# A nanobody against a Eubacteriales sensor histidine kinase

The starting design was a nanobody (VHH) seated against strands and neighbouring loops of a sensor histidine kinase from Eubacteriales. All structures and binding outcomes here were computed, and none was measured.

Target sequence: MQPLYKEAVRLSKLLRFYVEDLLNTGISDGYNMEIEIAPDAENAVLECDARLISRAVNNLVQNSIKHNPQGCEICISLAVSKNQLILAVTDNGTGLSAEKLQELEEKPHYMESTDERLDLRHGLGLLIVGQVAATHNGDFKLSNAFPQGCEATLIFPYILDKQANFADL

Starting nanobody: QVQLQESGGGLVQAGGSLRLSCAASGFTIRNRSMGWYRQAPGKEREFVAWIWGGGTTLYADSVKGRFTISRDNAKNTVYLQMNSLKPEDTAVYYCARENPAGGSGALYWGQGTQVTVSS

Predicted structure:
Amino acid sequence: MQPLYKEAVRLSKLLRFYVEDLLNTGISDGYNMEIEIAPDAENAVLECDARLISRAVNNLVQNSIKHNPQGCEICISLAVSKNQLILAVTDNGTGLSAEKLQELEEKPHYMESTDERLDLRHGLGLLIVGQVAATHNGDFKLSNAFPQGCEATLIFPYILDKQANFADL
Amino acid sequence: QVQLQESGGGLVQAGGSLRLSCAASGFTIRNRSMGWYRQAPGKEREFVAWIWGGGTTLYADSVKGRFTISRDNAKNTVYLQMNSLKPEDTAVYYCARENPAGGSGALYWGQGTQVTVSS
Repeated sequence: MQPLYKEAVRLSKLLRFYVEDLLNTGISDGYNMEIEIAPDAENAVLECDARLISRAVNNLVQNSIKHNPQGCEICISLAVSKNQLILAVTDNGTGLSAEKLQELEEKPHYMESTDERLDLRHGLGLLIVGQVAATHNGDFKLSNAFPQGCEATLIFPYILDKQANFADL
Repeated sequence: QVQLQESGGGLVQAGGSLRLSCAASGFTIRNRSMGWYRQAPGKEREFVAWIWGGGTTLYADSVKGRFTISRDNAKNTVYLQMNSLKPEDTAVYYCARENPAGGSGALYWGQGTQVTVSS
């Protein structure tokens, strides 16, 4: 069993710190990083292990870079919708092929696939992201982004009204 | 609150040009993805052009080579330069911005500006 150190974490601050740290240490030429926090998600608090969430986000960002060697635009977003906290990493790269999309629809356990993005030899991969989501009672899904690219989404159960009441105290 | 106001539409003869503007208020367009859609009478709203925060652009095949999307951060305005206009470009043109609260592909919309291209 993985040792979890869950605490109340304001995800907007965690994500901004991650992006600032990434930009300060340098991102390769040809890549642009943005962050978008929806107003309703600005004060959102998740019971989570901040180190594992940050590692999952970094794995997603590095996956976008690895699969788009020509460069791409990358956006990290946080929003609240339908009692869910939605953390997404999107790029405007080539996205998933039609064959891969069909595979994901037919085999919802895509983490068992021999896809390049699941290459465990590099110590980074979507398997770790899925495990972090699962241990936080969340879901992880991968799909094509609109109008172009790939979207990786971490979805957590979330009740906005309870968090807002504590913030007002 | 997010507001998008389009302008610059009108009547133009085929082969002519128009420049649409989208003035944004309630947020800054700097480093933010923005785009244009259009809707002809009796048809579904369709994608026209998109510009990402870093400056990358994408166009629908039907307008590629004729339309150019750009931004002016100082004026908080996105533009659509439309050249070599055709009657089939007749539509209401809408400025759009991502709405992350609505899920993937959700958008905030402007009120639209009419473009009519006469043959």

Numbering is sequential along each chain, not by an antibody scheme. The binder's framework residues Tyr37 and Phe47, with Trp50, Trp52 and Leu58 of CDR2, gathered around the target loop bearing Phe146 and Pro147. The CDR2 backbone hydrogen-bonded to target Glu34 and Glu73, while Arg32 of CDR1 and Arg97 of CDR3 formed salt bridges with target Glu36.

## The acidic strands and the loop beside them

In trial 1, the binder was altered by Leu58Lys in CDR2 and Glu98Arg in CDR3. Its predicted grip tightened greatly. Lys58 kept leucine's contact with target Pro147 and added packing and a hydrogen bond to Gln148. Glu98 had lacked a steady partner, whereas Arg98 formed a salt bridge with target Glu36 and a hydrogen bond with Ser77. Reversing a negative charge beside acidic strands plausibly helped, although neither replacement was tested alone. This variant became the current lead.

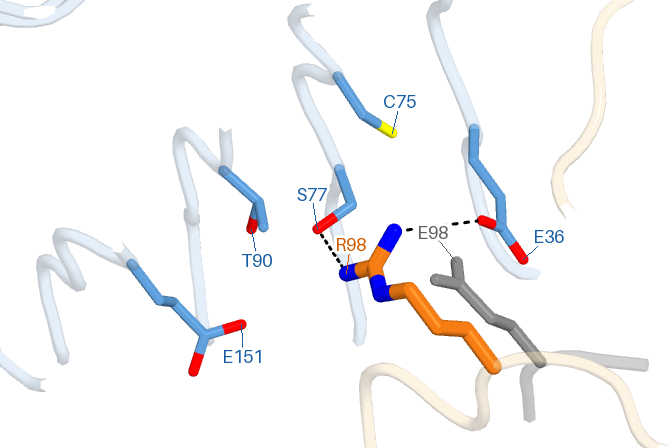
Glu98Arg near target Glu36, Ser77 and Glu151, with the old side chain gray, the new one orange and target residues blue. Dashes in these pictures mark polar contacts in a single prediction; a bond that most other predictions lack is treated as absent in the text.

For trial 2, a variant with Asn31Gly in CDR1 and Thr56Ser in CDR2 was built from the current lead. It was predicted to be neither clearly stronger nor weaker. Position 31 grazed target Glu34 either way, and serine kept threonine's packing and hydrogen bonds with target Glu73, suggesting that the methyl group was dispensable. The lead stayed unchanged.

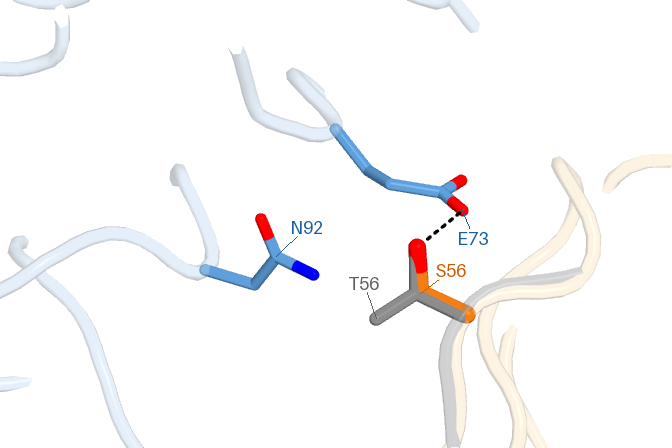
Thr56Ser beside target Glu73 and Asn92.

In trial 3, the modelled affinity of the Arg32Tyr and Ser104Asp variant came out about even with the current lead. Tyr32 still lay against target Glu36, but the salt bridges to that residue from binder positions 32 and 97 disappeared. In CDR3, Asp104 traded serine's hydrogen bonds to target Asn144 and Glu151 for a salt bridge with Lys141. Gains and losses may have cancelled, and neither replacement was kept.

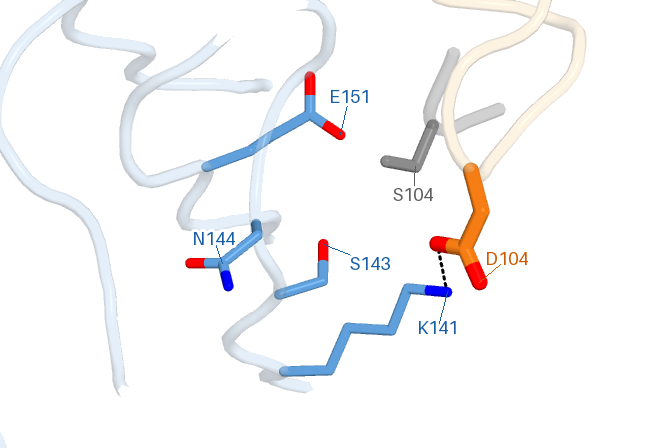
Ser104Asp among target Lys141, Asn144 and Glu151.

Arg32Thr and Trp52Met, in trial 4, produced far looser predicted binding than the current lead. The variant could not be placed reliably on the target. In the lead, Arg32 paired with target Glu36, and Trp52 spread across target Glu73, Asn92, Pro147 and Gln148. Threonine lacks the charge and methionine the broad ring, so either loss could have contributed.

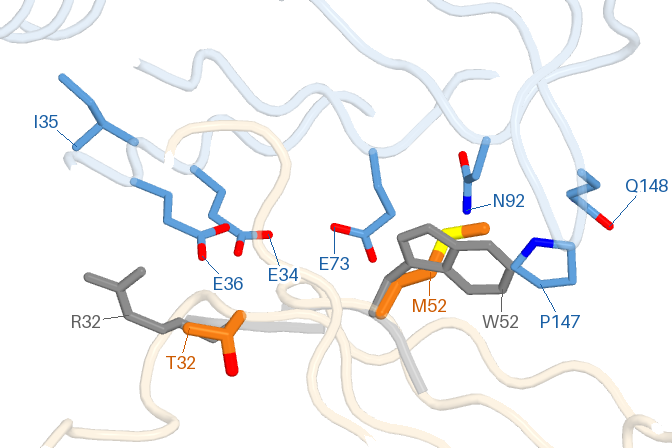
Trp52Met and Arg32Thr, laid onto the lead's pose, near target Glu36, Glu73, Asn92 and Pro147.

Incorporating Thr56Ser, Lys58Leu, Gly105Arg and Leu107Phe in trial 5 reduced the computed affinity. Ser56 preserved the bonds to target Glu73, and both new CDR3 side chains settled against target Phe146. Leu58 still touched target Pro147 and Gln148 but could not donate lysine's hydrogen bond. That loss was a plausible cause, though it was not isolated.

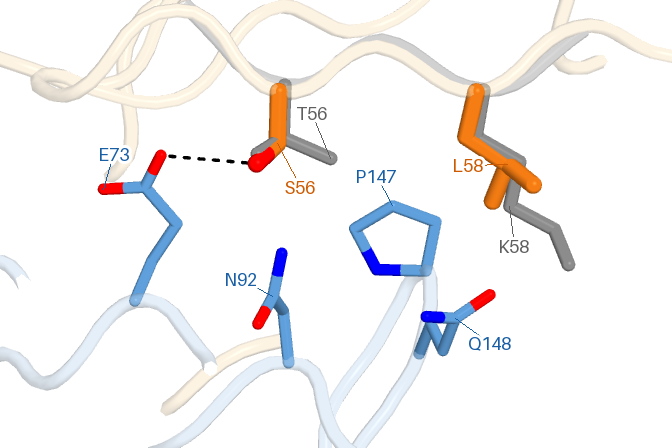
Thr56Ser and Lys58Leu with target Glu73, Asn92, Pro147 and Gln148.

## CDR3 and its neighbours over the strands

In trial 6, the binder received Asn31Gln and Arg98Thr. Its modelled grip loosened sharply, and no dependable pose emerged. Asn31 had only brushed target Glu34, whereas Arg98 had bonded to target Glu36 and Ser77. Since position 31 had already tolerated glycine, losing the long, positive arginine seemed the likelier cause.

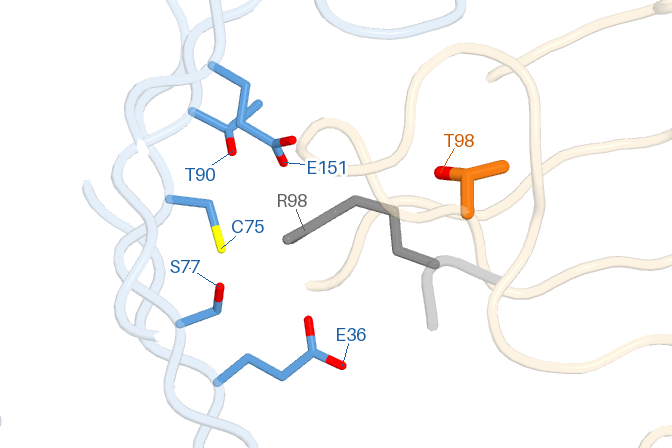
Arg98Thr, laid onto the lead's pose, near target Glu36, Ser77 and Glu151.

The trial 7 variant carried Ser33Gly, Lys58Gly, Arg97Gln and Pro100Tyr. It was predicted to be a much weaker binder than the current lead, and its placement was uncertain. The replacements removed the side chain bonding to target Gln148, a charge facing Glu36, and a rigid proline resting on Glu36 and Ala79. Their separate costs could not be untangled.

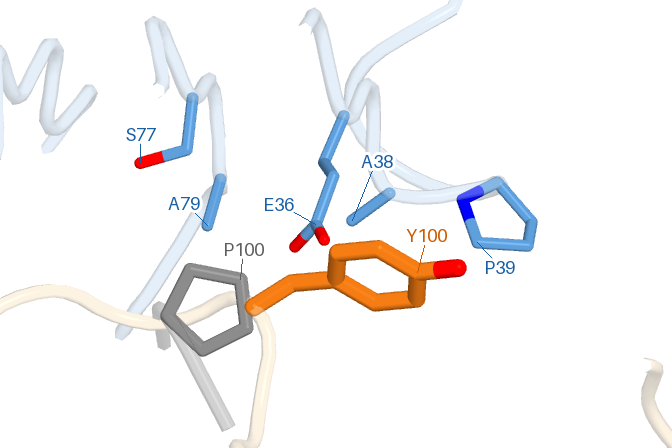
Pro100Tyr near target Glu36, Ala38, Ser77 and Ala79.

In trial 8, the expected affinity of the Trp52His and Arg98Asp variant came out far behind the current lead. No convincing complex formed in the prediction. Histidine offered a smaller ring to the target surface between Glu73 and Pro147, and aspartate put a negative charge where arginine had paired with target Glu36. Both were plausible liabilities.

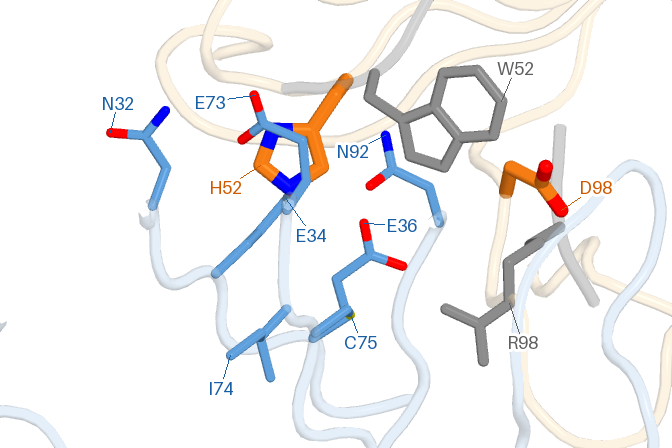
Trp52His and Arg98Asp with target Glu34, Glu36, Glu73 and Asn92.

Ser33His and Arg97Tyr, in trial 9, produced much looser computed binding. Binder position 33 merely exchanged a faint contact with target Glu34 for one with Cys75. Tyr97 skimmed target Glu36 where arginine had made a salt bridge, and binder Ala101 lost its backbone hydrogen bond to target Ser81. A bulky, neutral ring may have unsettled the way CDR3 lay across the strands.

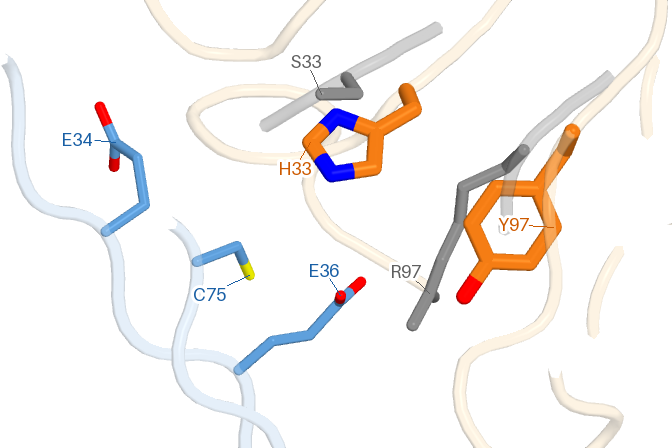
Arg97Tyr and Ser33His beside target Glu34, Glu36 and Cys75.

## The CDR2 turn and the flanking loops

Incorporating Ser33Pro and Gly54Leu in trial 10 lowered the predicted affinity. Pro33 had no steady target contact. Leu54 kept its backbone bond to target Glu73 and added packing against target Asn32 and Glu73. Binder Gly53 also gained a bond to that glutamate, but Gly55 and Thr56 lost theirs. The glycine-rich turn appeared to have rearranged at a cost that the new packing did not repay.

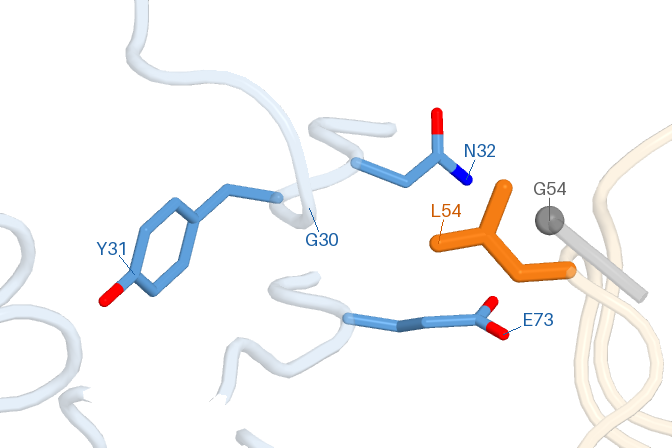
Gly54Leu near target Tyr31, Asn32 and Glu73.

In trial 11, the binder was altered by Asn31Gly, Arg32Lys, Thr56Ser and Gly105Arg. Its predicted grip tightened. Gly31 and Ser56 behaved like their predecessors, while Lys32 gave up the salt bridge to target Glu36. Arg105 rested against target Phe146, which glycine had hardly reached. Next to it, binder Ser104 gained packing with target Ala145 and hydrogen bonds involving the backbone at Phe146 and its own backbone to Glu151, although binder Ala101 lost its bond to target Ser81.

Better seating of CDR3 on the target loop was a reasonable explanation, and all four replacements entered the current lead. Because Thr56Ser and Gly105Arg had also appeared in trial 5, suspicion for that result fell more on Lys58Leu or Leu107Phe.

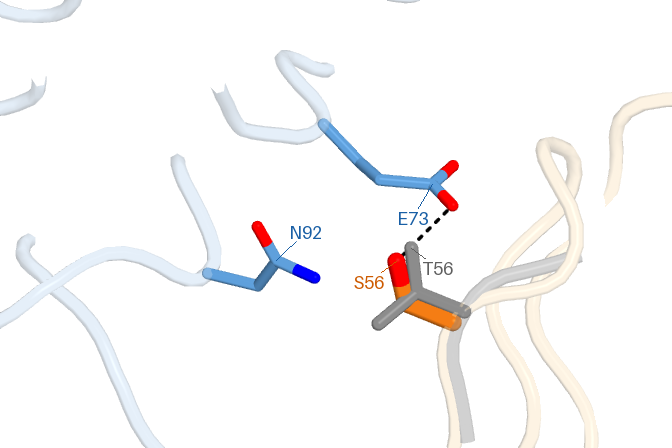
Thr56Ser with target Glu73 and Asn92.

For trial 12, the Trp52Gln and Ser104Gly variant was built from the new lead. It was modelled as by far the weaker binder, without a trustworthy pose. Glutamine removed the aromatic surface spanning target Glu73, Asn92, Pro147 and Gln148, and glycine removed the hydroxyl bonded to the backbone of target Phe146. Two supports around the same loop had probably weakened together.

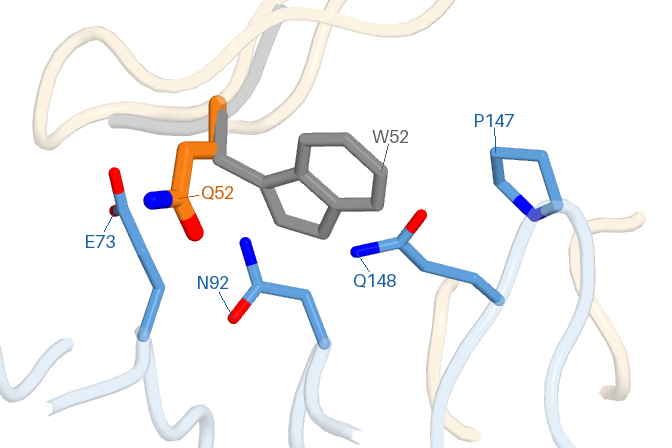
Trp52Gln, laid onto the lead's pose, among target Glu73, Asn92, Pro147 and Gln148.

In trial 13, the computed affinity of the Ile29Val and Ser33Gln variant came out ahead of the current lead. Neither CDR1 position had held a steady target contact in that lead. Val29 still had none, Gln33 just reached target Cys75, and binder Pro100 gained packing against target Ala79. These small changes did not clearly explain the gain, which may have come indirectly through loop shape. Both replacements were carried forward.

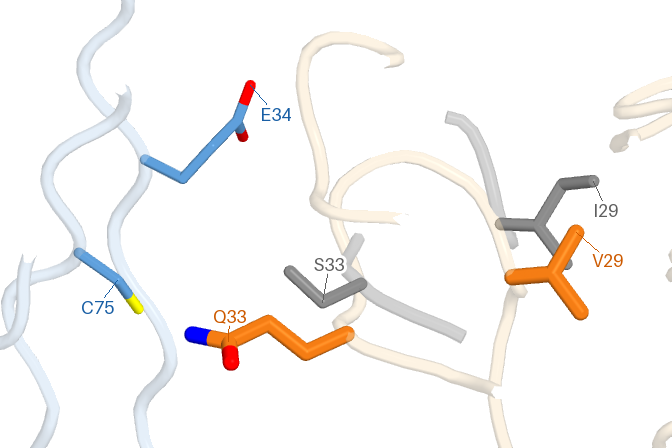
Ser33Gln and Ile29Val with target Glu34 and Cys75.

Gly31His, Trp50Tyr, Trp52Gly and Ala101Val, in trial 14, produced far looser predicted binding than the current lead. The binding position could not be established. Both tryptophans had lain against target Pro147, while Gly31 and Ala101 had made only glancing contacts with the strands. Stripping aromatic surface from CDR2 was the likeliest cause, in keeping with the other variants lacking Trp52.

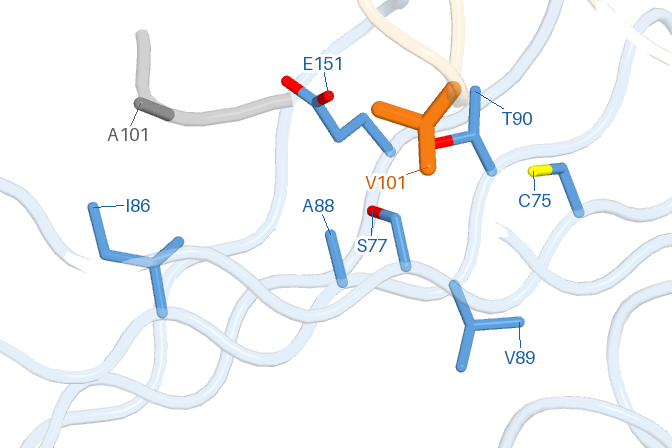
Ala101Val, laid onto the lead's pose, near target Ser77, Ile86, Ala88 and Glu151.

## Around target Glu36, Glu73 and Glu151

Incorporating Arg97His and Pro100Trp in trial 15 reduced the expected affinity. His97 lost the salt bridge to target Glu36. Where proline had touched target Glu36 and Ala79, Trp100 covered Ala79, Ile86, Ala88, Glu151 and Thr153, and the binder shifted. CDR3 gained backbone bonds to target Ser81 and Gln84, but binder Trp52 left target Glu73, and binder Arg98 lost its bond to target Ser77. The wider patch apparently did not make up for the disturbed anchors.

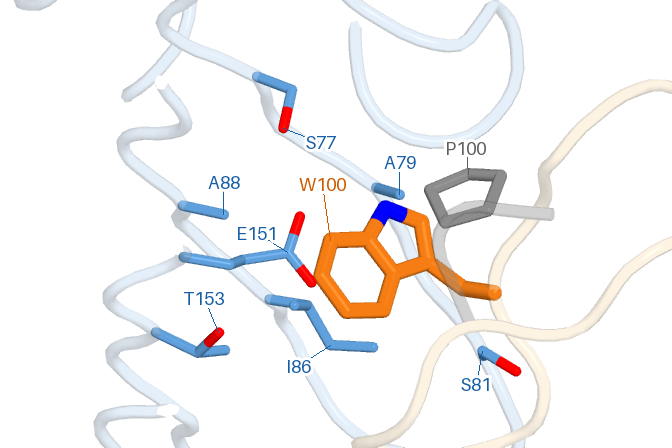
Pro100Trp, with the old binder laid onto the new pose, near target Ala79, Ile86, Ala88 and Thr153.

In trial 16, the binder took on Gly54His and Gly103Arg. Its modelled grip loosened greatly, leaving no reliable pose. Gly54 had bonded through its backbone to target Glu73, and Gly103 had lightly touched target Glu151. Either loop may have needed glycine's small size or backbone freedom, even with an acidic partner near the new arginine.

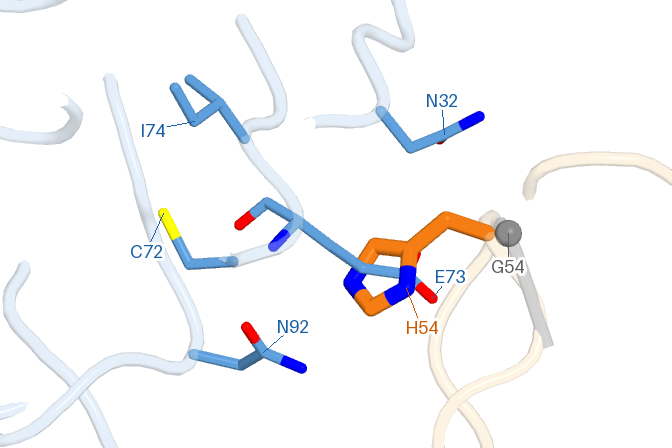
Gly54His, laid onto the lead's pose, near target Asn32, Glu73 and Asn92.

The trial 17 variant combined Ser56Met and Arg97Glu. It was predicted to bind much more weakly than the current lead and could not be positioned with confidence. Methionine lacked the hydroxyl that had bonded to target Glu73, and glutamate probably turned the attraction to target Glu36 into repulsion.

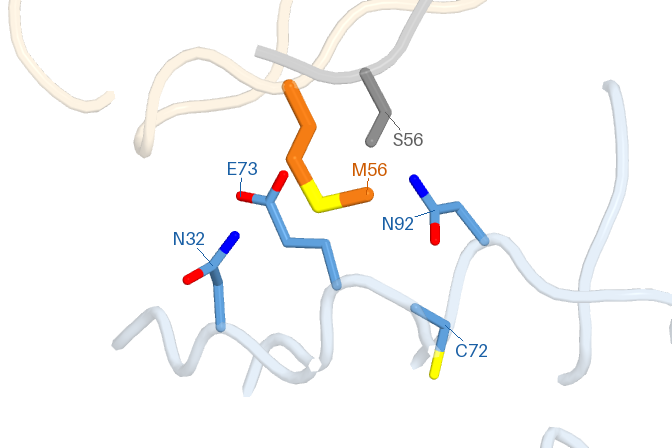
Ser56Met beside target Asn32, Glu73 and Asn92.

In trial 18, the predicted affinity of the Ser56Gly and Arg97His variant came out behind the current lead. Gly56 kept the backbone bond to target Glu73 but lost the side-chain bond and packing. His97, shorter than arginine and mostly neutral, scarcely reached target Glu36. Poorer contact with both glutamates likely accounted for the decline.

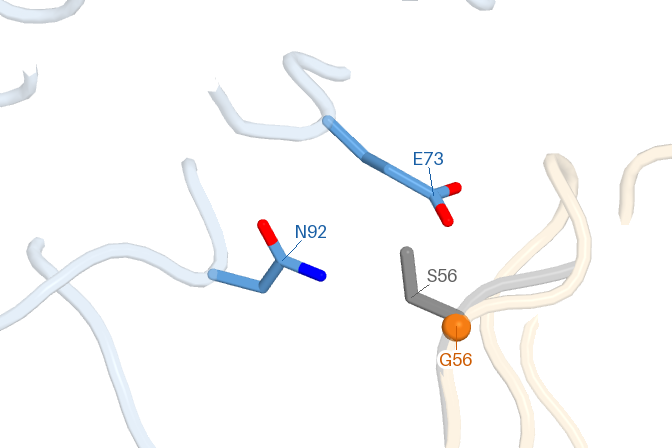
Ser56Gly beside target Glu73 and Asn92.

## The whole interface

The best design came from trial 13 and was predicted to bind far better than the start. It carried Ile29Val, Asn31Gly, Arg32Lys, Ser33Gln, Thr56Ser, Leu58Lys, Glu98Arg and Gly105Arg, and its interface was modelled with confidence.

Final nanobody: QVQLQESGGGLVQAGGSLRLSCAASGFTVRGKQMGWYRQAPGKEREFVAWIWGGGSTKYADSVKGRFTISRDNAKNTVYLQMNSLKPEDTAVYYCARRNPAGGSRALYWGQGTQVTVSS

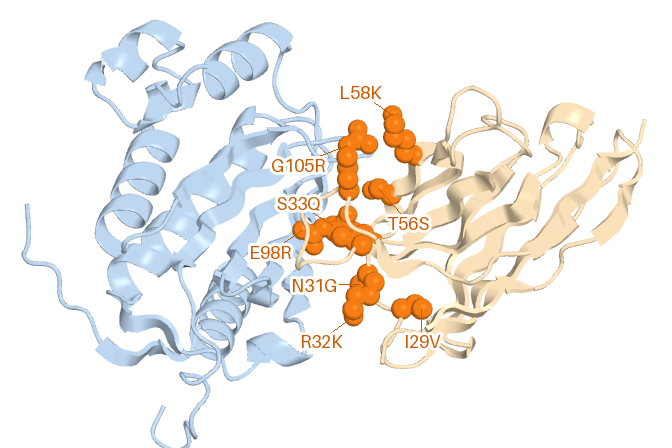
The final complex, with the target pale blue, the binder pale orange and side chains that differ from the start as orange spheres.

The predictions favored long, positive side chains facing the acidic strands. In the final model, binder Arg97 paired with target Glu36, while binder Arg98 bonded to target Ser77 and had changed its salt-bridge partner to Glu151. Every variant replacing either arginine fell behind, although trial 3 showed that the Arg97 bridge itself could lapse without a clear net cost. Binder position 32 was more forgiving, accepting tyrosine or lysine.

Around target Phe146, Pro147 and Gln148, the predictions favored an aromatic cradle of binder Tyr37, Phe47, Trp50 and Trp52, flanked by a hydrogen-bonding Lys58, a hydroxyl at 104 and the long side chain of Arg105. At target Glu73, they favored backbone hydrogen bonds from binder glycines 53 to 55, followed by serine or threonine at 56.

Since replacements always came in groups, these preferences remained inferences. On that evidence, the binder changes to avoid were a smaller side chain at 52, neutral or acidic residues at 97 and 98, loss of the hydroxyl at 56, and bulk at 54 or 100, even where it added contacts.